Reading an antibody interface on a DKNYY domain-containing protein

The target is a DKNYY domain-containing protein from Stenotrophomonas, and the binder is an antibody Fv made of two chains, VH and VL. Structures and binding outcomes alike are computed predictions; no experiment has checked them. Residues are numbered sequentially along each chain as shown.

Target sequence: MKHCRRGDQLQGVPEDPLYAVDDGNVYCDGKPLPGVDRASWRLLGGYFSGDGSRVYHLERKLQRVDAATWRWLEGSWSRDATQLFTMHLVGKDAGVRALHGFE

Starting design: VH: EVKLQESGGGLVQPGGSLKLSCATSGFTEDIYIMYWVRQTPEKRLEWVAYILSDVDITYYPDTVKGRFTISRDNAKNTLYLQMSRLKSEDTAMYYCARSDGGIPLYYWGQGTTVTVSS VL: DIVLTQSPSSLSASLGDTITITCHASQNVRRGLSWYQQKPGNIPKLLIYKASSLQTGVPSRFSGSGSGTGFTLTISSLQPEDIATYYCQQDLPMSLTFGGGTKLEIK

A model of the two together, with the target as the first chain:
Amino acid sequence: MKHCRRGDQLQGVPEDPLYAVDDGNVYCDGKPLPGVDRASWRLLGGYFSGDGSRVYHLERKLQRVDAATWRWLEGSWSRDATQLFTMHLVGKDAGVRALHGFE
Amino acid sequence: EVKLQESGGGLVQPGGSLKLSCATSGFTEDIYIMYWVRQTPEKRLEWVAYILSDVDITYYPDTVKGRFTISRDNAKNTLYLQMSRLKSEDTAMYYCARSDGGIPLYYWGQGTTVTVSS
Amino acid sequence: DIVLTQSPSSLSASLGDTITITCHASQNVRRGLSWYQQKPGNIPKLLIYKASSLQTGVPSRFSGSGSGTGFTLTISSLQPEDIATYYCQQDLPMSLTFGGGTKLEIK
């Protein structure tokens, strides 16, 4: 583990500059990932990241996901053992959730 | 080397049908999205279909839903666009495209022209 | 559907200039915004993805910025090969939409 000088508490993530981290939190585009375990957090592909127990699409936690079987497919598409997830836009309340009523 | 090559374009009357093909080669990823994107004579770009390779989920904008069908044949490494009930508004250069590493429309073919005219 | 509005629709500039092109999204697309270059007679080519990430092989004089609903493509030190039409495109939701394009001419 490498410590930076005091002025470097918030650090960009080299693999994806949308993300930044400090000792206890992860941020996407300046917004914290709710409940994230900073120590185990990693990028998972596309706009996804996770900590082994939680999966995030950008700054939002996926609900009702089986994190142990979850995998990224492509873009905002992902799945777990029983569900297929994609991004829905409904005004200002867009979010990734299980596919329902789509082909 | 990654290659995408469209074929099957041509002149067709309104109400007609046409099936486009896109030959693919040189890809190494197992999961990807294939797209059909068209460019109108006014140079506007419009997405018209995609298919997610792993689960074969297809998706279309309302402008073509019910008239166009995207499909693929993995044994032939070929993507298709079946177009039916064609309208003059469907006149465009049709490109196939493919995602790479979470980036949509990363690879583009050369295009095939569809002209819907009486 | 998300509407992307590009400004300006056309632009004339001199070699060596710095220019900006804007793209406004009708809904928050966060950083799911890409920029494409289409030179005359050619197919579109990806320049920038995730609003600001430069595609491999693209000169560093191209840069992108913005998030949410407002995005900018900046081209510095304009070169003759930059004559093209530029398109923004959003990819965050299931649907994809493009801006109307900005035609760049060099006088």
């Amino acid at each position: 583990m490498k410590h930076c000088r005091r002025g470097d508490q918030l650090q960009g993530v080299p693999e994806d500059p949308l993300y930044a981290v400090d000792d206890g939190n992860v941020y996407c585009d300046g917004k914290p990932l709710p409940g994230v375990d900073r120590a185990s957090w990693r990028l998972l592909g596309g706009y996804f990241s996770g900590d082994g127990s939680r999966v995030y699409h950008l700054e939002r936690k996926l609900q009702r996901v089986d994190a142990a079987t979850w995998r990224w497919l492509e873009g905002s598409w992902s799945r777990d053992a029983t569900q297929l997830f994609t991004m829905h836009l409904v005004g200002k309340d867009a979010g990734v959730r299980a596919l329902h009523g789509f082909e | 080397e990654v290659k995408l090559q469209e074929s099957g374009g041509g002149l067709v009357q309104p109400g007609g049908s046409l099936k486009l093909s896109c030959a693919t080669s040189g890809f190494t990823e197992d999961i990807y999205i294939m797209y059909w994107v068209r460019q109108t004579p006014e140079k506007r770009l419009e997405w018209v279909a995609y298919i997610l390779s792993d689960v074969d989920i297809t998706y279309y904008p309302d402008t073509v839903k019910g008239r166009f069908t995207i499909s693929r044949d993995n044994a032939k490494n070929t993507l298709y666009l079946q177009m039916s009930r064609l309208k003059s508004e469907d006149t465009a250069m049709y490109y196939c495209a493919r995602s790479d590493g979470g980036i949509p429309l990363y690879y583009w073919g050369q295009g095939t022209t569809v002209t819907v005219s009486s | 559907d998300i509407v992307l509005t590009q400004s300006p629709s056309s632009l004339s500039a001199s070699l060596g200039d710095t220019i900006t092109i804007t793209c406004h999204a009708s809904q928050n697309v966060r950083r799911g915004l890409s920029w494409y270059q289409q030179k005359p007679g050619n197919i579109p080519k990806l320049l920038i993805y995730k609003a600001s990430s430069l595609q491999t092989g693209v000169p560093s004089r191209f840069s992108g910025s913005g998030s949410g609903t407002g995005f900018t493509l900046t081209i510095s030190s304009l070169q003759p090969e930059d004559i093209a039409t530029y398109y923004c495109q959003q990819d965050l939701p299931m649907s994809l939409t493009f801006g109307g394009g900005t035609k760049l001419e060099i006088k």

In the starting model, VH covers a strand surface on the target. I31, I33 and L52 lie against L73, E74 and W77, while Y50 and I57 add cover at W77. D54 forms salt bridges with target R71 and R79, and S99 hydrogen-bonds to target E74. VL holds the neighbouring loops: R30 pairs with target E59, R31 with D29 and K50 with D16. L92 makes a backbone hydrogen bond to target S76, and P93 and M94 pack nearby. This design is the first incumbent; each candidate below is compared with the incumbent of its moment.

Problem: Does combining VH I33A with VL R30E, K50D and S53G cost us anything in binding to the target?
Solution: Yes, binding is predicted to be lost, and the incumbent stays. R30 and K50 had salt bridges with target E59 and D16, and I33 packed on E74; S53 had no lasting contact. The candidate has no reliable modelled placement, so its new contacts cannot be read. A likely factor is charge: E30 and D50 bring negative side chains to sites where the target is already negative.

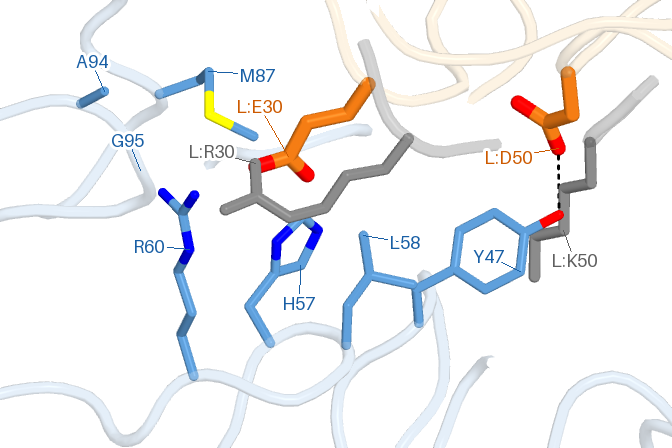
VL R30E and K50D with target Y47, H57, L58, R60, M87, A94 and G95; old side chains are gray, new ones orange and target residues blue. Here and below, any dashes link polar atoms that lie close in one sampled model; the discussion ignores those that don't recur across predictions.

Problem: How would you characterise the impact of VH D100E with VL R30Y on the bound state?
Solution: It is predicted to be strongly stabilised, and both replacements carry forward. R30 packed on target L58 and paired with E59. Y30 gives up that salt bridge but hydrogen-bonds to E59 and packs on L18, D29, L58 and E59. VH position 100 only grazes E74 before and after. An aromatic ring with a polar hydroxyl plausibly suits this mixed patch, though the two replacements are not separated here.

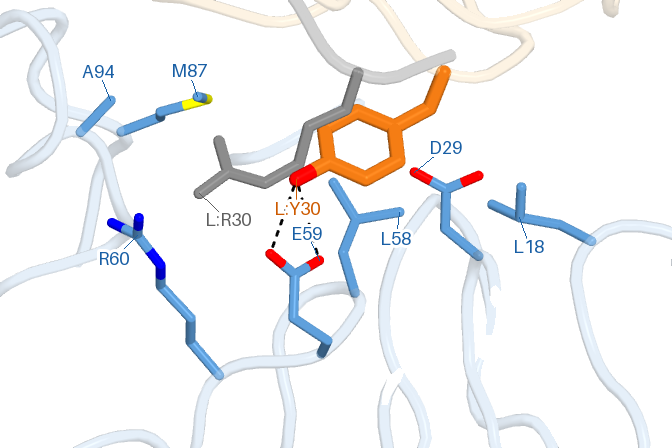
VL R30Y with target L18, D29, L58, E59, R60, M87 and A94.

Problem: With VH D54S, Y59F and S99G, is binding to the target tightened or loosened?
Solution: Loosened, by the model's reckoning, so the incumbent stays. D54 loses its salt bridges with target R71 and R79, and S54 finds no lasting contact. G99 loses the hydrogen bond S99 made to E74. F59 gains packing on W77 and L99, and VH D30 picks up a salt bridge with R71, but these gains seem not to compensate. Serine's lack of charge is a likely part of the loss.

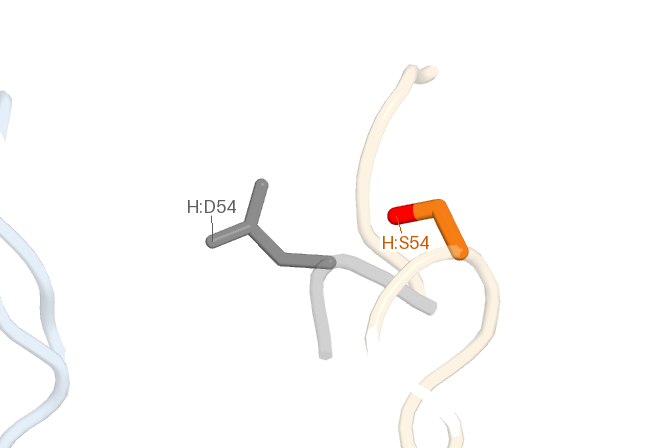
VH D54S, with the old binder laid onto the new pose; no target residue is close enough to be drawn.

Problem: Could VH I33P, D54E and V55Q with VL P93S give the binder a tighter hold on the target?
Solution: Yes, a tighter hold is predicted, and all four replacements join the incumbent. P33 still packs on target E74, and S93 still packs on L89. E54 keeps the salt bridge with R71 but not the one with R79, while Q55 gives up V55's contact with L84. Elsewhere, VH Y35 gains a hydrogen bond to E74. Keeping a negative charge opposite R71 probably helps, but the contacts do not show which replacement drives the gain.

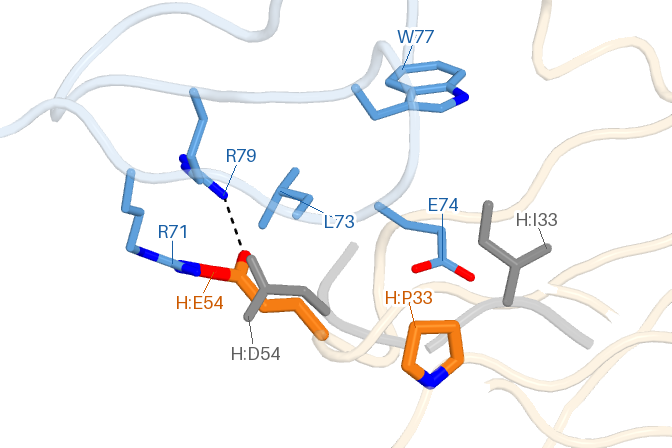
VH D54E and I33P with target R71, L73, E74, W77 and R79.

Problem: Would VH I57V, T58A and P104I with VL L92Y likely compromise the hold of the binder on the target?
Solution: Yes, severely, according to the prediction; the incumbent stays. V57 keeps L84 and gains L99 but loses W77, perhaps because valine is smaller than isoleucine. A58 loses a faint touch on F102, while I104 gains packing on E74. Y92 keeps M87 and the backbone hydrogen bond to S76, exchanging Y47 for L58. VH L52 also leaves L73 and E74. No single replacement can be blamed.

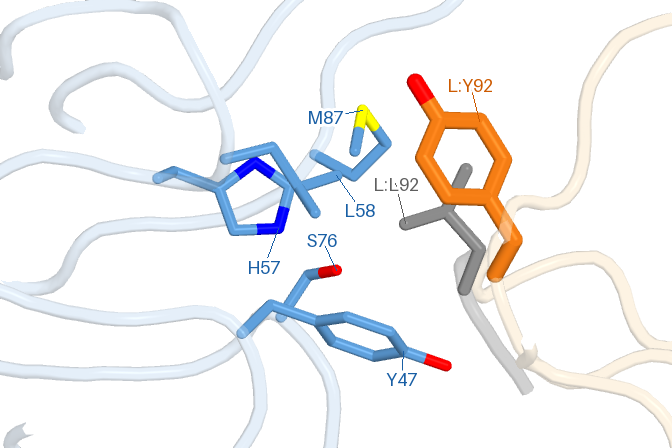
VL L92Y with target Y47, H57, L58, S76 and M87.

Problem: What's the binding outcome of VH E29F and D30S with VL M94P?
Solution: An improvement, as predicted, and the three replacements carry forward. M94 packed on target E74 and W77; P94 keeps W77, leaves E74 and adds T86 and M87. Neither VH position has lasting target contact before or after, although VH E54 now also packs on L73. The extra nonpolar contact at P94 may contribute, but the trio was not tested apart.

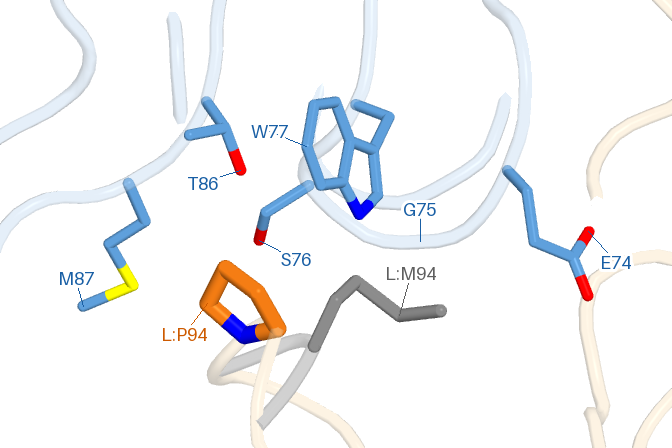
VL M94P with target E74, G75, S76, W77, T86 and M87.

Problem: Does VH E100D with VL V29I cost us anything in binding to the target?
Solution: No cost; predicted binding holds, without a gain, so the incumbent stays. Neither position has lasting target contact in either version. Both replacements are also conservative: one acid for another, and one branched nonpolar side chain for another. That fits the quiet result.

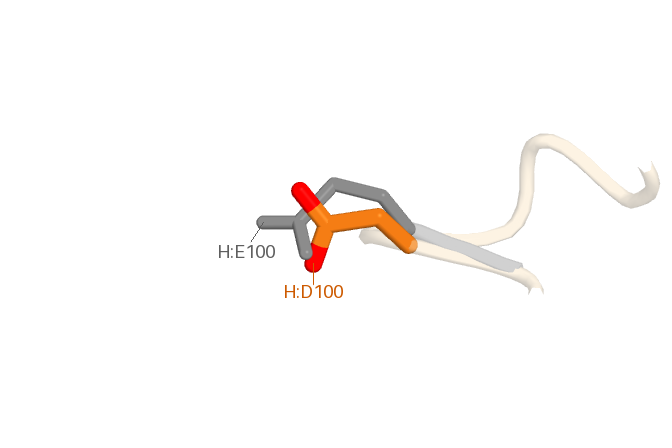
VH E100D; no target residue is close enough to be drawn.

Problem: How would you characterise the impact of VH E100D with VL S53N on the bound state?
Solution: It is predicted to be essentially unaltered, and the incumbent stays. Neither position reaches the target for long, before or after. VH E54 gains a salt bridge with target R79, yet the overall prediction does not move; the contacts do not say why that gain goes unrewarded.

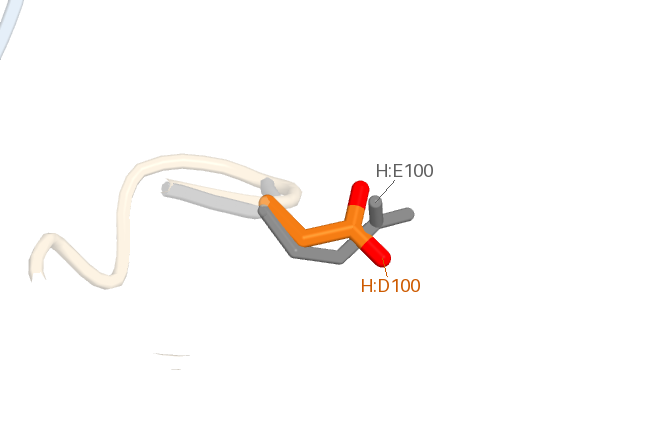
VH E100D beside VL S53N; no target residue is close enough to be drawn around E100D.

Problem: With VH S99N and VL D91R and L92D, is binding to the target tightened or loosened?
Solution: Loosened, and by a wide margin in the prediction; the incumbent stays. N99 keeps the hydrogen bond to target E74. R91 exchanges D91's hydrogen bond to Y47 for a salt bridge with E74. D92 keeps Y47 and gains L89, but loses M87 and the backbone hydrogen bond to S76. A charged side chain is probably a poor substitute for leucine beside M87, though the three changes remain entangled.

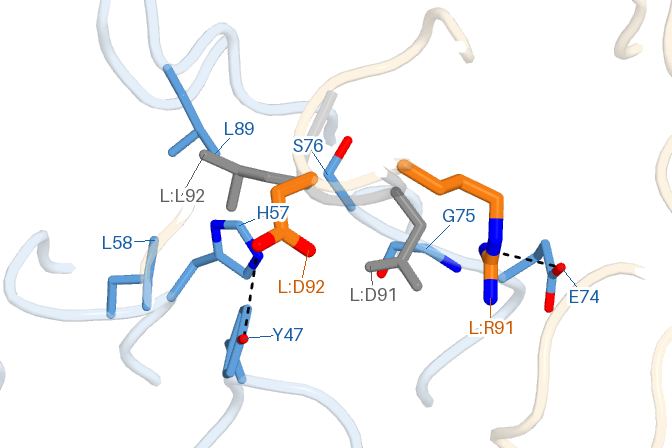
VL L92D and D91R with target Y47, H57, L58, E74, G75, S76 and L89.

Problem: Could VH T58I with L105F give the binder a tighter hold on the target?
Solution: No, the predicted hold stays similar, and so does the incumbent. Neither position has lasting target contact in either version, so the added bulk finds nothing to grip. Some packing fades elsewhere, including VH Y35 on E74 and VL I2 on L89, without a matching fall in the prediction.

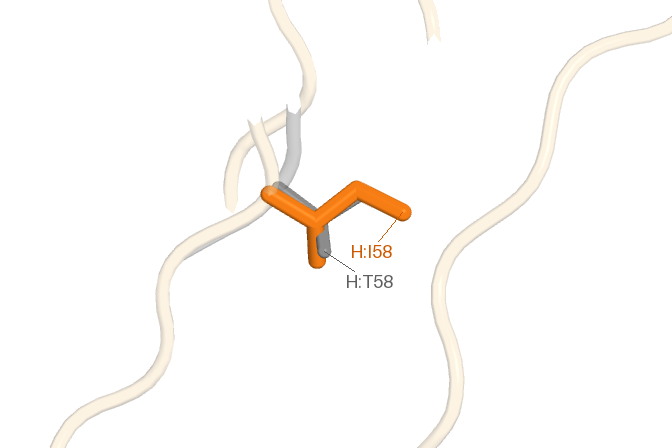
VH T58I; no target residue is close enough to be drawn.

Problem: Would VL R31L with L92Y likely compromise the hold of the binder on the target?
Solution: Yes, heavily, in the prediction, so the incumbent stays. L31 packs on the same target residues as R31, P17 and L18. Y92 keeps every contact of L92 and adds L58. The losses lie elsewhere: VL N28 drops its hydrogen bond to D29, I2 leaves L89 and P94 leaves T86. These contacts do not fully explain so large a fall.

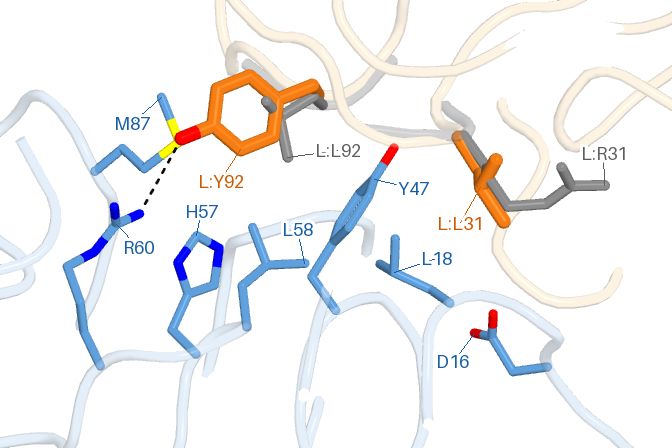
VL L92Y and R31L with target D16, L18, Y47, H57, L58, R60 and M87.

Problem: What's the binding outcome of VH S99R, G102S and P104E?
Solution: A reduction is predicted, and the incumbent stays. R99 replaces the hydrogen bond to target E74 with a salt bridge and packing. S102 touches only W72 faintly, where G102 also brushed E74; E104 loses P104's slight contact with E74. Placing another acid near E74 may be unfavourable, but the three effects cannot be separated.

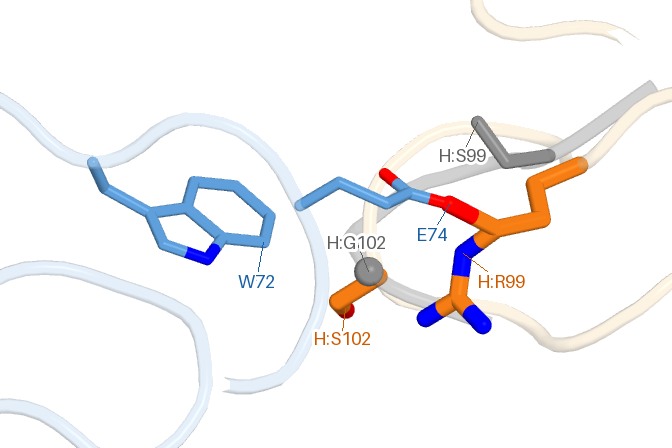
VH S99R and G102S with target W72 and E74.

Problem: Does VH P33K, Y50L and S99R with VL D91S cost us anything in binding to the target?
Solution: Yes, a large loss is predicted; the incumbent stays. P33 packed on target E74, Y50 packed on and hydrogen-bonded to W77, S99 hydrogen-bonded to E74, and D91 to Y47. The new arrangement is too uncertain to read. Leucine cannot replace Y50's side-chain hydrogen bond, which may account for part of the loss.

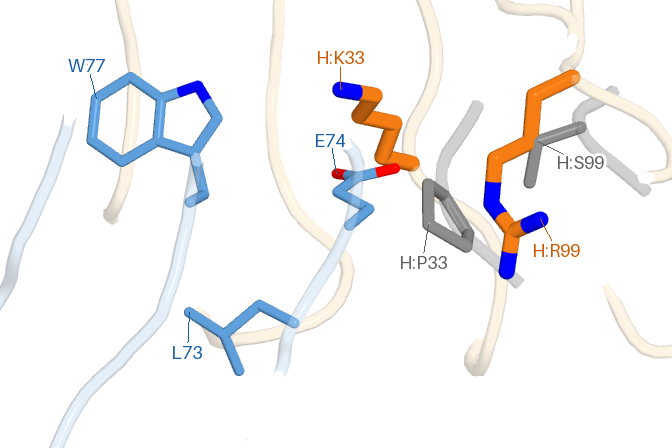
VH P33K and S99R with target L73, E74 and W77.

Problem: How would you characterise the impact of VH I31E with E100D on the bound state?
Solution: Unaltered, as far as the prediction shows, so the incumbent stays. I31 packed on target L73 in the starting design, but in the incumbent it has no lasting contact, and E31 has none either. Position 100 is equally detached. With no contacts to break, the flat result is unsurprising.

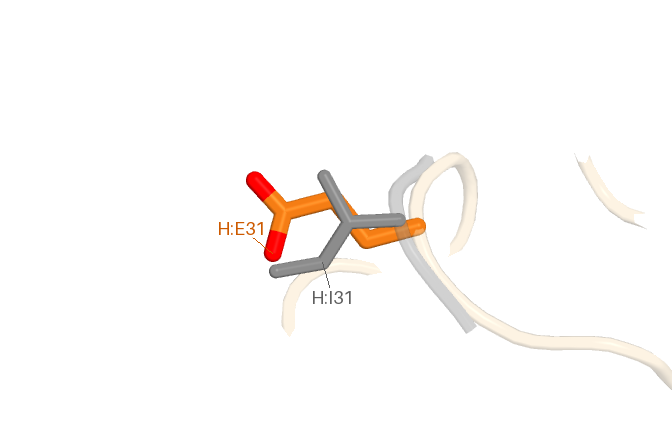
VH I31E; no target residue is close enough to be drawn.

Problem: With VH I31E and L105F and VL S53N, is binding to the target tightened or loosened?
Solution: Seemingly neither, in the prediction, and the incumbent stays. All three positions lack lasting target contact before and after. VH Y35 loses its packing on E74, but that alone does not register as a predicted loss.

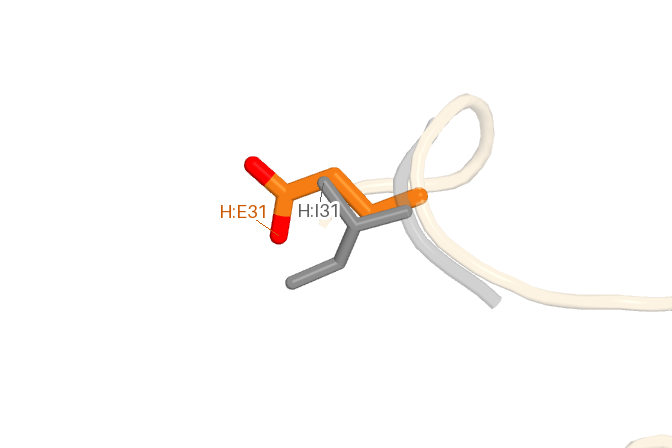
VH I31E in the candidate with L105F and VL S53N; no target residue is close enough to be drawn.

Problem: Could VH Y35L with S99R give the binder a tighter hold on the target?
Solution: No, a looser hold is predicted; the incumbent stays. Y35 hydrogen-bonded to and packed on target E74, whereas L35 has no lasting contact. R99 forms a salt bridge with E74, and Y50 moves its hydrogen bond from W77 to E74. Leucine's inability to hydrogen-bond through its side chain is a likely part of the loss, despite R99's new charge pairing.

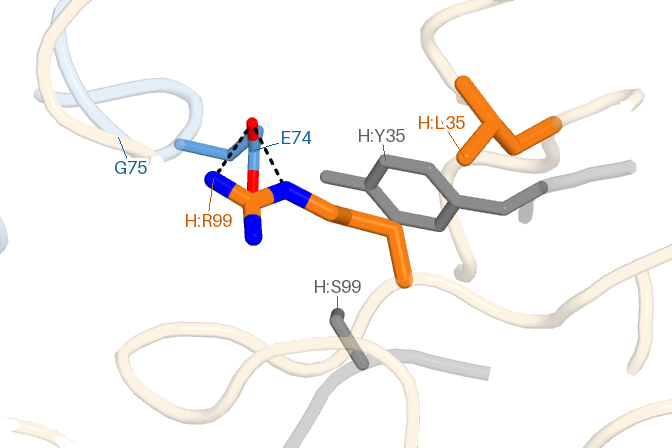
VH S99R and Y35L with target E74 and G75.

Problem: Would VH Q55V with VL L92F likely compromise the hold of the binder on the target?
Solution: Yes, the prediction points to a weaker hold, and the incumbent stays. V55 packs on target L73, R79 and L84 but loses Q55's hydrogen bond to R79. F92 keeps all of L92's contacts and adds H57 and L58. Meanwhile, VL N28 loses its hydrogen bond to D29 and Y30 its packing on E59. More packing at the replaced positions evidently does not guarantee a better prediction.

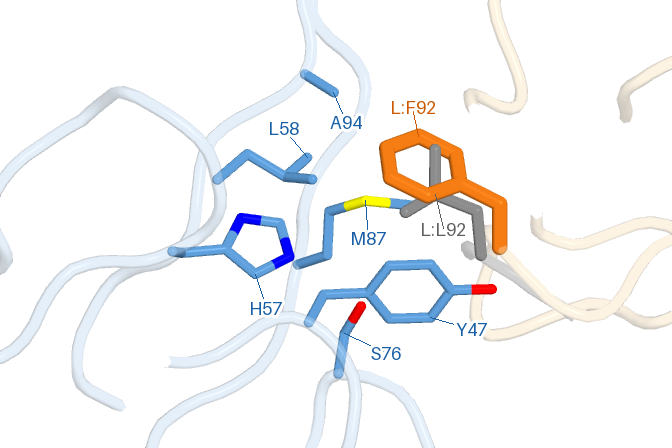
VL L92F with target Y47, H57, L58, S76, M87 and A94.

Problem: What's the binding outcome of VH Y35L with VL N28D, Y30Q and S93P?
Solution: A large reduction is predicted, and the incumbent stays. Y35 held E74, N28 hydrogen-bonded to D29, Y30 spanned L18, D29, L58 and E59, and S93 packed on L89. The candidate's own placement is unreliable. D28 would put a negative charge near target D29, and Q30 lacks an aromatic ring; either could contribute, but neither is isolated.

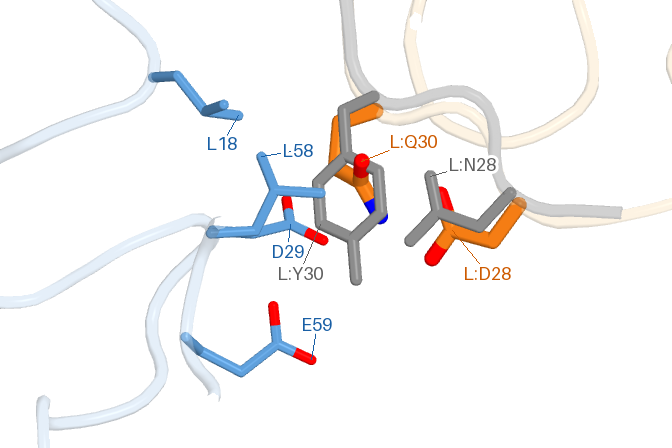
VL Y30Q and N28D, with the variant laid onto the earlier design's pose, and target L18, D29, L58 and E59.

The overall best is therefore the incumbent formed by VH E29F, D30S and VL M94P on top of the earlier accepted replacements. Its predicted binding is far better than the starting design's.

Final design: VH: EVKLQESGGGLVQPGGSLKLSCATSGFTFSIYPMYWVRQTPEKRLEWVAYILSEQDITYYPDTVKGRFTISRDNAKNTLYLQMSRLKSEDTAMYYCARSEGGIPLYYWGQGTTVTVSS VL: DIVLTQSPSSLSASLGDTITITCHASQNVYRGLSWYQQKPGNIPKLLIYKASSLQTGVPSRFSGSGSGTGFTLTISSLQPEDIATYYCQQDLSPSLTFGGGTKLEIK

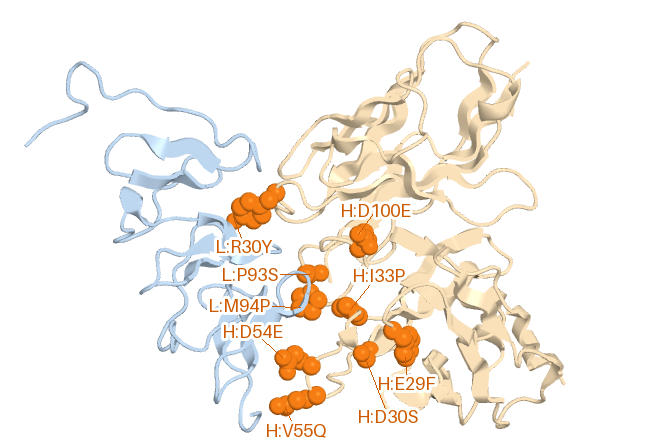
The whole final complex, with the target pale blue, the binder pale orange and the side chains that differ from the start shown as orange spheres.

What does this target want from a binder? On VH, the predictions favor an acid at position 54 to pair with target R71, and tyrosines at 35 and 50 to hold E74 and W77. Proline at 33 and nonpolar side chains at 52 and 57 fill the same surface. Serine at 99 is the safest choice tried: glycine, asparagine and arginine all appear in weaker candidates, though always with other changes. Arginine's salt bridge with E74 never brings a predicted gain.

On VL, tyrosine at 30 is favored for the patch around L18, L58 and E59, with asparagine at 28 beside D29. Leucine at 92 combines packing on Y47 and M87 with a backbone hydrogen bond to S76; tyrosine, phenylalanine and aspartate there all accompany predicted losses, never alone. Serine at 93 and proline at 94 belong to the best design, but their separate worth is untested.

The predictions advise against adding acids beside target D16, D29 or E59, removing the charge at VH 54, or judging a candidate by its number of contacts. VH 31, 58, 100 and 105 and VL 29 and 53 tolerate the changes tried in the later incumbent, but offer no predicted gain there.